Mutations in an antibody Fv modelled against elongation factor P hydroxylase

The target is elongation factor P hydroxylase from Pseudomonadota: MSAAGSVASTQDVSSPLCVKRVEAVFSRCFLARANTRLSGGYAEPLYLPAEKTGQMNVLRYREDFFASALHEVAHWCIAGSTRRLQTDFGYWYAPDGRNVAQQQAFENVEYKPQALEWFFARACGHNFRISADNLDGSAAGQGLNDAFELRVLVQAKHWCRVGLPPDGSLFFRALCREFGAEGSLNCLEFSLSSLK

The starting Fv, with each chain numbered sequentially: VH: QVQLQQSGAELSKPGASVKMSCKASGYTFTSHLMHWIKQRPGQGLEWIGYIDPKSGKTEYNQNFKDKATLTADKSSSTAYMELSSLTSEDSAVYYCARLNAIKAYWGQGTTLTVSS VL: DIQLTQSPSSLAVSAGDNVTMSCKSSQSLLMGRRFKNNLAWYQQKPGQSPKLLIYWGSKRYSGVPDRFTGSGSGTDFTLTISRVQVEDLAIYYCHQPTVRSTFGGGTKLEIK

Backbone model:
Amino acid sequence: MSAAGSVASTQDVSSPLCVKRVEAVFSRCFLARANTRLSGGYAEPLYLPAEKTGQMNVLRYREDFFASALHEVAHWCIAGSTRRLQTDFGYWYAPDGRNVAQQQAFENVEYKPQALEWFFARACGHNFRISADNLDGSAAGQGLNDAFELRVLVQAKHWCRVGLPPDGSLFFRALCREFGAEGSLNCLEFSLSSLK
Amino acid sequence: QVQLQQSGAELSKPGASVKMSCKASGYTFTSHLMHWIKQRPGQGLEWIGYIDPKSGKTEYNQNFKDKATLTADKSSSTAYMELSSLTSEDSAVYYCARLNAIKAYWGQGTTLTVSS
Amino acid sequence: DIQLTQSPSSLAVSAGDNVTMSCKSSQSLLMGRRFKNNLAWYQQKPGQSPKLLIYWGSKRYSGVPDRFTGSGSGTDFTLTISRVQVEDLAIYYCHQPTVRSTFGGGTKLEIK
Repeated sequence: MSAAGSVASTQDVSSPLCVKRVEAVFSRCFLARANTRLSGGYAEPLYLPAEKTGQMNVLRYREDFFASALHEVAHWCIAGSTRRLQTDFGYWYAPDGRNVAQQQAFENVEYKPQALEWFFARACGHNFRISADNLDGSAAGQGLNDAFELRVLVQAKHWCRVGLPPDGSLFFRALCREFGAEGSLNCLEFSLSSLK
Repeated sequence: QVQLQQSGAELSKPGASVKMSCKASGYTFTSHLMHWIKQRPGQGLEWIGYIDPKSGKTEYNQNFKDKATLTADKSSSTAYMELSSLTSEDSAVYYCARLNAIKAYWGQGTTLTVSS
Repeated sequence: DIQLTQSPSSLAVSAGDNVTMSCKSSQSLLMGRRFKNNLAWYQQKPGQSPKLLIYWGSKRYSGVPDRFTGSGSGTDFTLTISRVQVEDLAIYYCHQPTVRSTFGGGTKLEIK
């Protein structure tokens, strides 16, 4: 894994070894503070609060996918302490045929976590991609996807100015130390062209 | 094992207040929401509200905002519900419950009878 | 808030029959990130606290016999009990377990 100034332009951090580094960073930040571990190898993501004394909360991500790990940590950081008391944070959305209210609820849930995931991806040298599970394939879906990308971009630029939320800031800085990236927010640039 | 032990039956007069308890054991009390549910005789389950025991944050069903007050004592791992201005409509069994999408633990219920 | 409507309000059947009951949600309960239906079924026998039977729309809770089957998706859900037994006498509730929790009105199952 290269530091700033390396000629290696992109590292594929999706390998199992790279994902284990993200798990280690998560444990350093949150194992003691939040009694939570990050764990891969699952068919789909899920958050499971500890059921009994002596157990830990488990934040599950898909298989060994680096992007899945970052995505789930971003959601976890944004959810806050009350929502972390629920399995899967209590989220919902309609996969197909969302009405206007359902689409707004989706965007309100997703835009901050995905903006935060973008910072995590930059810390790791990983290419960030928008996760828009329910918008594929229609003309109306394409228009909504473009608007959502802009909303994510606006949020990322806002955080460059004002700073990340506390848990996100902690994890972002720890990722930067692990992967050798610049941790200063005012040195980061975000653009729609980097989403393509 | 996870257990929720509720306080005993209550007999009250109209206009009074009552406070009932739910003692949790077998898990970290501050790591889960505590819900309260009302069930009148022969009737269905009606959600009253929840308390987050760590922060004290509460949310209520609109029908109970002026009726119920939820509190929690972290040191004793006990949740409380106070019902005010009692009427005969408040005669019911009241449950505390630790609920999420995949698990449920219910107390045994506290029966409240409001009679003149 | 999400409203859950159960039907019928009661059923009377003979032991050995199959029964079906319905729960309809005012909003889709399909969680988009994981495609899980956020819907549970509970059994409440006379004098007892409710017990979880089914979660995520179709997954049986530990110890629940396989004659209990949850199905459906989105807004329309069904609980089916095959070969009903006398101990299945209960009221059955559907429940959506977000932080602002809601219950259906219940379906009472009686054995003739």

Every structure and binding outcome described here is a computational prediction, not a measurement.

The first candidate changes light Arg33 to Lys, in CDR-L1, and is predicted to diminish binding. Neither it nor the starting design is placed reliably on the target, so contacts cannot explain the result. The starting design remains the reference, the best design so far and the one on which each candidate is built.

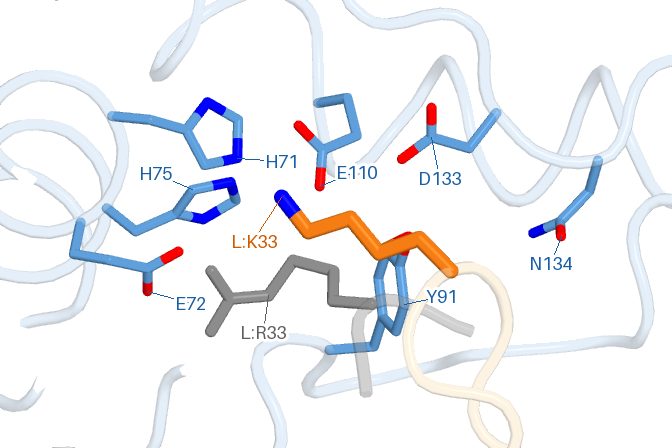
Light Arg33 to Lys near target Glu72, His75 and Glu110, with the old side chain gray, the new one orange and target residues blue. These views use one predicted model apiece and draw its polar contacts as dashes; only those that persist from model to model count as bonds in the text.

Heavy Lys57 to Met, in CDR-H2, underperforms in silico. The mutation removes a positive charge, but the placement is still too uncertain to say why that matters, and Lys stays.

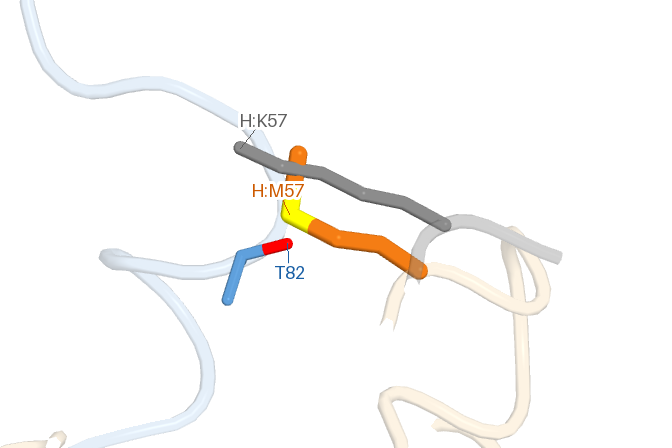
Heavy Lys57 to Met, with target Thr82.

Heavy Asn100 to Asp, in CDR-H3, is predicted to boost binding. The Fv now takes up a defined position, with heavy Asp100 resting against target Thr87 and hydrogen bonding to both its backbone and its side chain. A carboxylate is a stronger acceptor than an amide of similar size, which may help it anchor this target loop. This candidate becomes the reference.

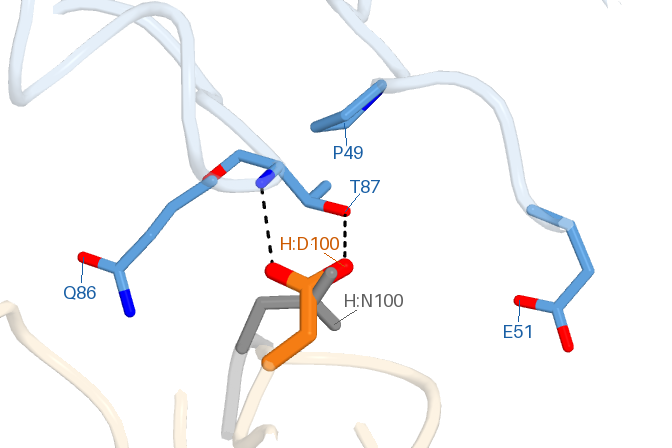
Heavy Asn100 to Asp, with target Gln86 and Thr87.

Heavy Leu33 to Tyr, in CDR-H1, together with light Met31 to Trp, in CDR-L1, gives a large predicted loss. In the reference, heavy Leu33 lies against target Thr82, Leu85 and Gln86, and light Met31 against target Phe89 and Trp92. The candidate has no dependable placement. Either ring may be too bulky for its site, but their effects cannot be separated, and neither is kept.

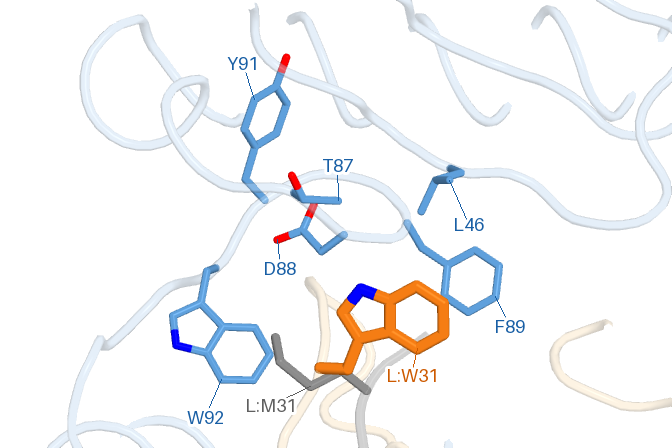
Light Met31 to Trp, with target Phe89, Tyr91 and Trp92.

Heavy Ser31 to Gln, in CDR-H1, with light Leu30 to Phe, in CDR-L1, outperforms the reference in silico by a wide margin. Heavy Ser31 only grazes the target, whereas the longer Gln hydrogen bonds to target Asn57. Light residue 30 trades target Pro95 for Leu135, a suitably nonpolar partner for a ring. The Fv also shifts, gaining a hydrogen bond from heavy Asp52 to target Thr82 and contact between heavy Ile102 and target Thr87, while giving up contacts with target Phe89. The credit belongs to the pair, and both mutations enter the reference.

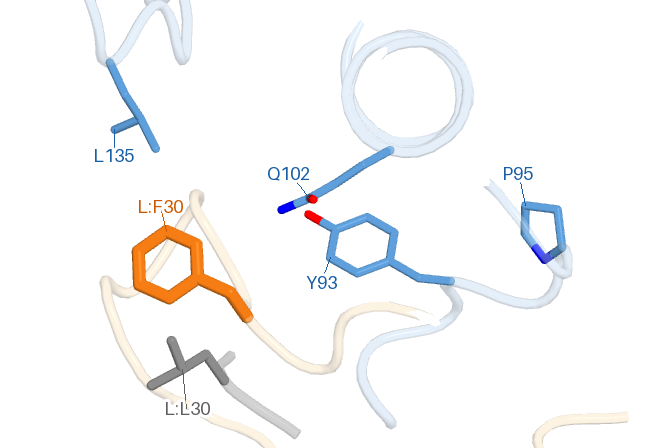
Light Leu30 to Phe, with target Pro95 and Leu135.

Heavy Tyr27 to Leu, in CDR-H1, combined with light Ser28 to Tyr, in CDR-L1, is predicted to be very harmful. Heavy Tyr27 lies against target Lys52 and bonds through its backbone to target Thr53, but Leu only skims this loop. Light Ser28 hydrogen bonds to target Gln102, and Tyr does not. The Fv moves, and heavy Arg98 and light Arg33 each lose a hydrogen bond. Either mutation could be responsible, and both are dropped.

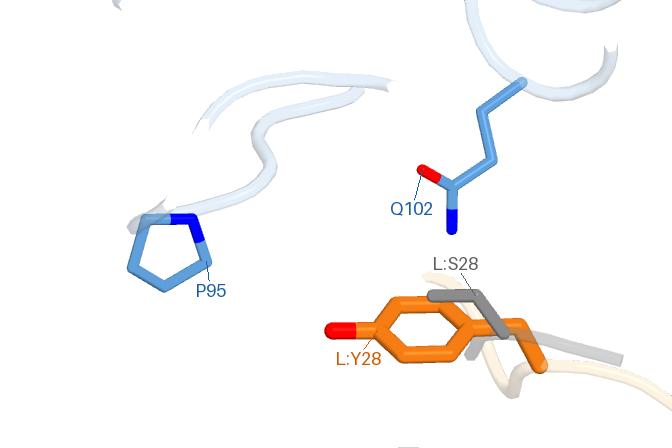
Light Ser28 to Tyr, with target Pro95 and Gln102.

Heavy His32 to Ile, in CDR-H1, with light Arg33 to Glu underperforms badly in silico. Ile keeps the contact with target Pro49 but cannot supply the hydrogen bond that His makes to the backbone of target Ala50. Light Arg33 forms salt bridges with target Glu72, Asp88 and Glu110 and hydrogen bonds to target His75. In the shifted complex, Glu has none of these contacts and only brushes target Pro45. Repulsion from the acidic cluster is a plausible cause, although it is not tested alone. The reference stands.

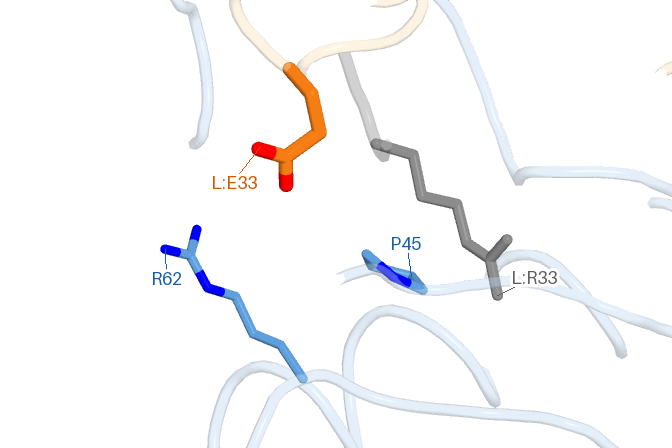
Light Arg33 to Glu, with target Pro45 and Arg62 and the old binder laid onto the new pose.

Heavy Tyr27 to Phe with heavy Arg98 to Tyr, in CDR-H3, is a predicted loss. Phe preserves the contacts with target Lys52 and Thr53, so these do not appear to need the hydroxyl. Tyr at heavy 98 lacks the hydrogen bond from Arg to the backbone of target Glu51, and heavy Ile102 leaves target Thr87 as the Fv shifts. The contacts point toward the lost Arg, without proving it. Neither mutation is retained.

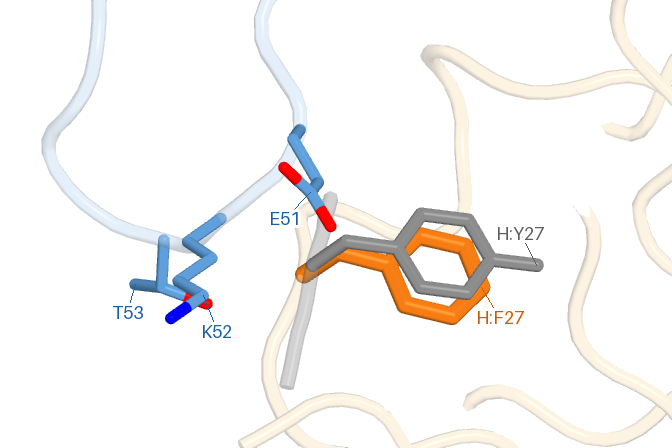
Heavy Tyr27 to Phe, with target Glu51, Lys52 and Thr53.

Light Gly32 to Pro, in CDR-L1, is predicted to diminish binding. Both residues make only glancing contact with target Asp133, but neighboring light Arg33 loses its salt bridge to target Asp88. Pro may restrict the loop in a way that misplaces the Arg in this reference, and Gly stays.

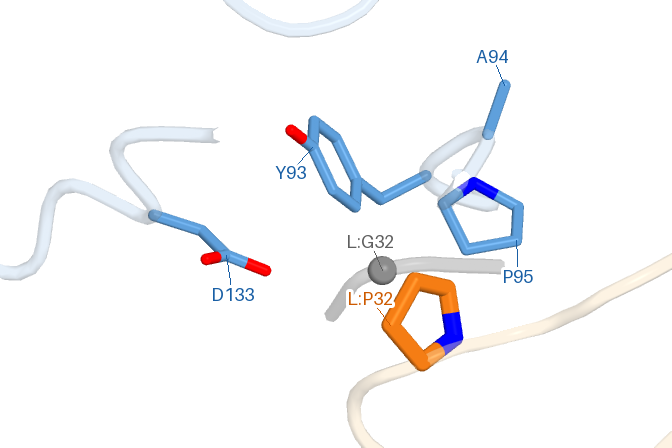
Light Gly32 to Pro, with target Pro95 and Asp133.

Heavy Gln31 to Ile underperforms in silico. Ile gives up the hydrogen bond to target Asn57 and settles against target Ala50 and Glu51. Heavy Thr28 gains contacts along the same target loop, but heavy Gly26, Tyr27 and Arg98 lose their hydrogen bonds to it. A long polar side chain seems to suit this arrangement better than a branched nonpolar one, and Gln is kept.

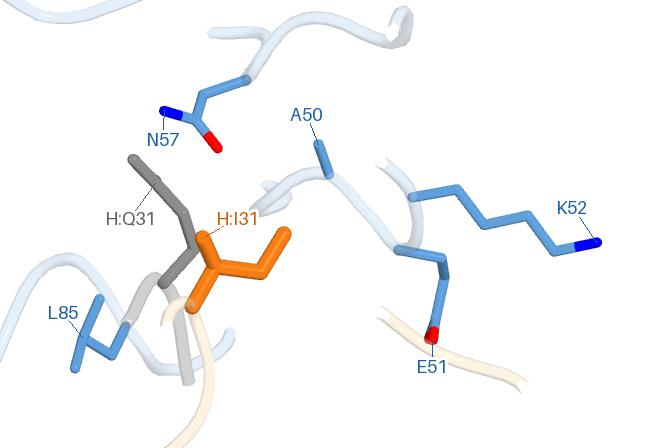
Heavy Gln31 to Ile, with target Ala50, Glu51 and Asn57.

Light Val99 to Met, in CDR-L3, is predicted to be helpful. Val scarcely reaches target Gln86 and Trp92, whereas Met lies against target Arg83 and Gln86. Its longer, flexible side chain probably fills space beside their aliphatic portions. Light Arg33 also takes over the contact with target Tyr91 from light Met31. This candidate is the new reference.

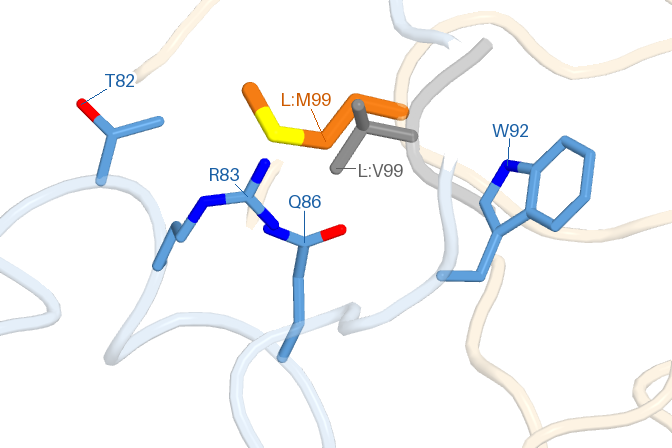
Light Val99 to Met, with target Arg83, Gln86 and Trp92.

Light Gly32 to Pro, made on the updated reference, is predicted to be harmless. Gly has no consistent target contact here, and Pro merely grazes target Tyr91 and Gln102. This time light Arg33 loses no salt bridge, suggesting that the cost of Pro depends on its context. With nothing gained, Gly stays.

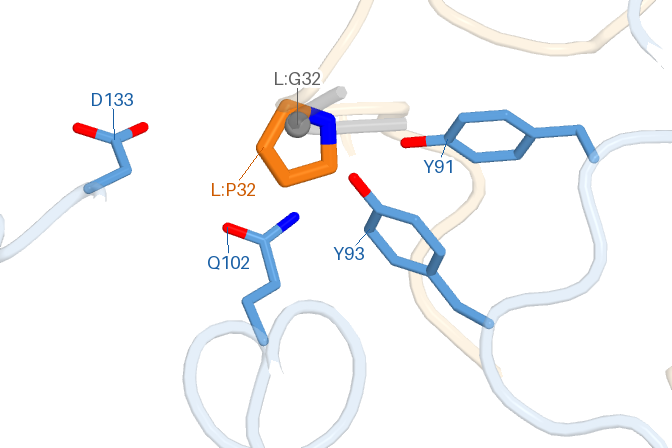
Light Gly32 to Pro, with target Tyr91 and Gln102.

Light Phe35 to Lys, in CDR-L1, leaves predicted binding about the same. Phe is only marginally in contact with target Asp133, and Lys forms no lasting contact despite its complementary charge. The position seems peripheral, and the reference is unchanged.

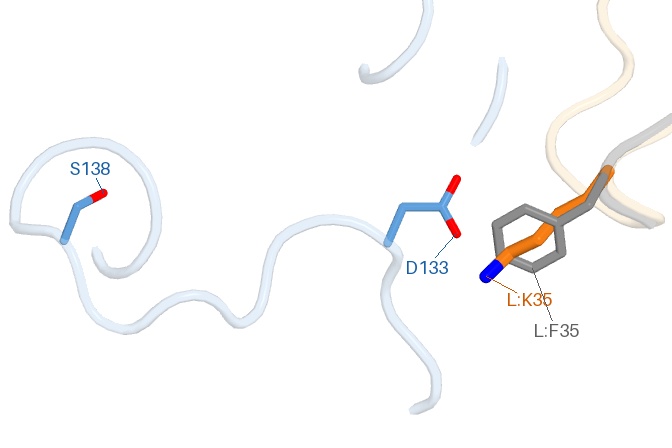
Light Phe35 to Lys, with target Asp133 and Ser138.

Light Lys36 to Arg, in CDR-L1, is a predicted loss. Lys forms a salt bridge with target Glu44, while Arg instead hydrogen bonds to the backbone of target Pro45. Light Arg33 also loses its salt bridges to target Glu72 and Asp88. Charge alone appears insufficient, perhaps because the larger guanidinium group repositions the loop. Lys is retained.

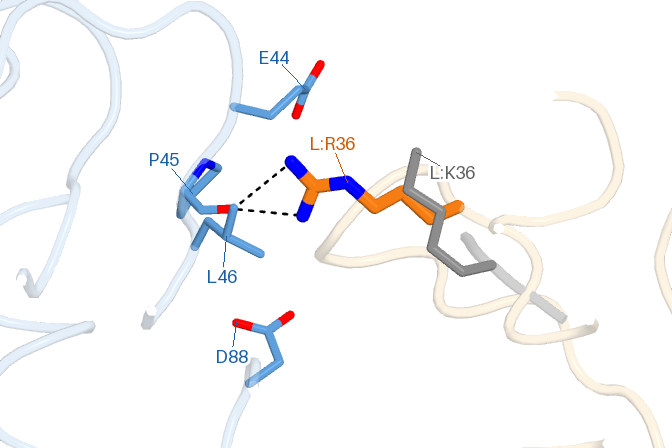
Light Lys36 to Arg, with target Glu44, Pro45 and Asp88.

Heavy Asp100 to Glu is predicted to diminish binding sharply. Both hydrogen bonds to target Thr87 disappear, leaving only faint contact with target Leu85, Gln86 and Thr87. The extra methylene probably carries the carboxylate out of position. Together with the earlier Asn, this suggests that both charge and length matter, and Asp stays.

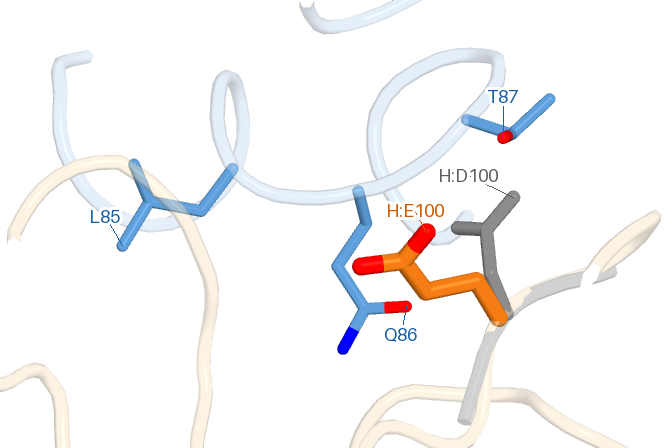
Heavy Asp100 to Glu, with target Leu85, Gln86 and Thr87.

Light Lys36 to Asp is predicted to be harmful. The salt bridge to target Glu44 gives way to two negative charges close together, and light Arg33 loses contact with target His75 and Asp88. New contacts elsewhere do not appear to compensate. Since Arg also fares worse, the site seems to favor the shape of Lys as well as its charge. The reference holds.

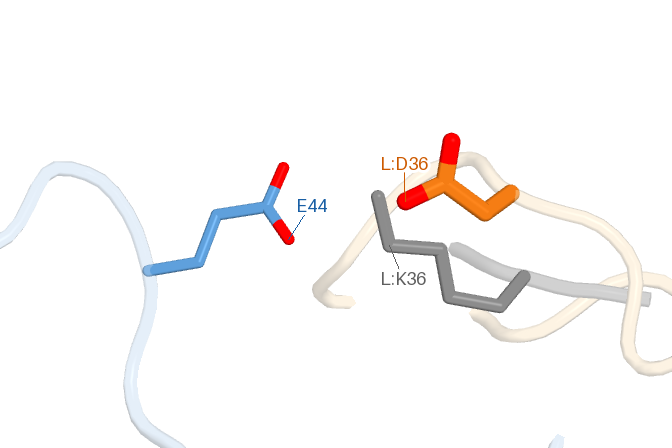
Light Lys36 to Asp, with target Glu44.

Heavy Thr30 to Ser with heavy Leu33 to Asp, both in CDR-H1, gives a large predicted loss. In the reference, heavy Thr30 only brushes target Leu85, while heavy Leu33 sits against target Leu85 and Gln86. The candidate cannot be placed with confidence. Putting a charge into a nonpolar contact is the likelier cause, though neither mutation is tested alone. Both are discarded.

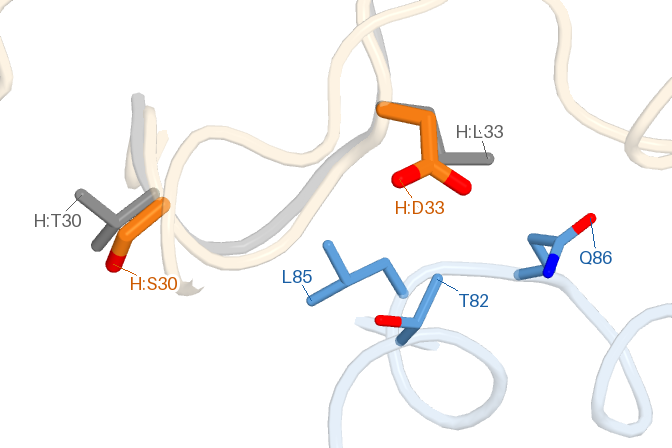
Heavy Leu33 to Asp and heavy Thr30 to Ser near target Thr82, Leu85 and Gln86, with the variant laid onto the earlier design's pose.

The best design overall carries heavy Ser31 to Gln, heavy Asn100 to Asp, light Leu30 to Phe and light Val99 to Met. It far outperforms the starting design in silico, and its interface is predicted with confidence.

Its sequence is: VH: QVQLQQSGAELSKPGASVKMSCKASGYTFTQHLMHWIKQRPGQGLEWIGYIDPKSGKTEYNQNFKDKATLTADKSSSTAYMELSSLTSEDSAVYYCARLDAIKAYWGQGTTLTVSS VL: DIQLTQSPSSLAVSAGDNVTMSCKSSQSLFMGRRFKNNLAWYQQKPGQSPKLLIYWGSKRYSGVPDRFTGSGSGTDFTLTISRVQVEDLAIYYCHQPTMRSTFGGGTKLEIK

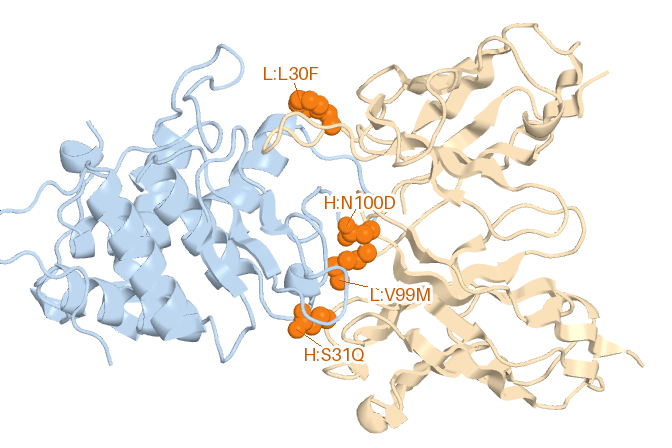
The whole final complex, with the target pale blue, the binder pale orange and side chains that differ from the start as orange spheres.

The predictions favor a heavy chain that holds two stretches of the target. Around target Leu85 to Thr87, they favor a short carboxylate at heavy 100, supported by nonpolar heavy Leu33 and Ile102, with the long light Met99 reaching target Arg83 and Gln86. Along target Pro49 to Asn57, they favor an aromatic ring at heavy 27 and hydrogen-bonding side chains at heavy Gln31, His32 and Arg98, while heavy Lys103 and Tyr105 engage target Glu51.

On the light chain, the predictions favor well-placed positive charges: Arg33 and Arg34 facing the acidic cluster around target Glu72 and Asp88, and Lys36 paired with target Glu44. Light Ile2, Gln27, Leu29, Met31 and Thr98 gather around target Trp92. The models argue against lengthening heavy Asp100, making heavy 31 nonpolar, placing acids opposite the target's acids, and loop changes that dislodge light Arg33. Less certainly, because the evidence comes from paired mutations, they also disfavor a ring or a charge at heavy 33 and added bulk at light 28 or 31.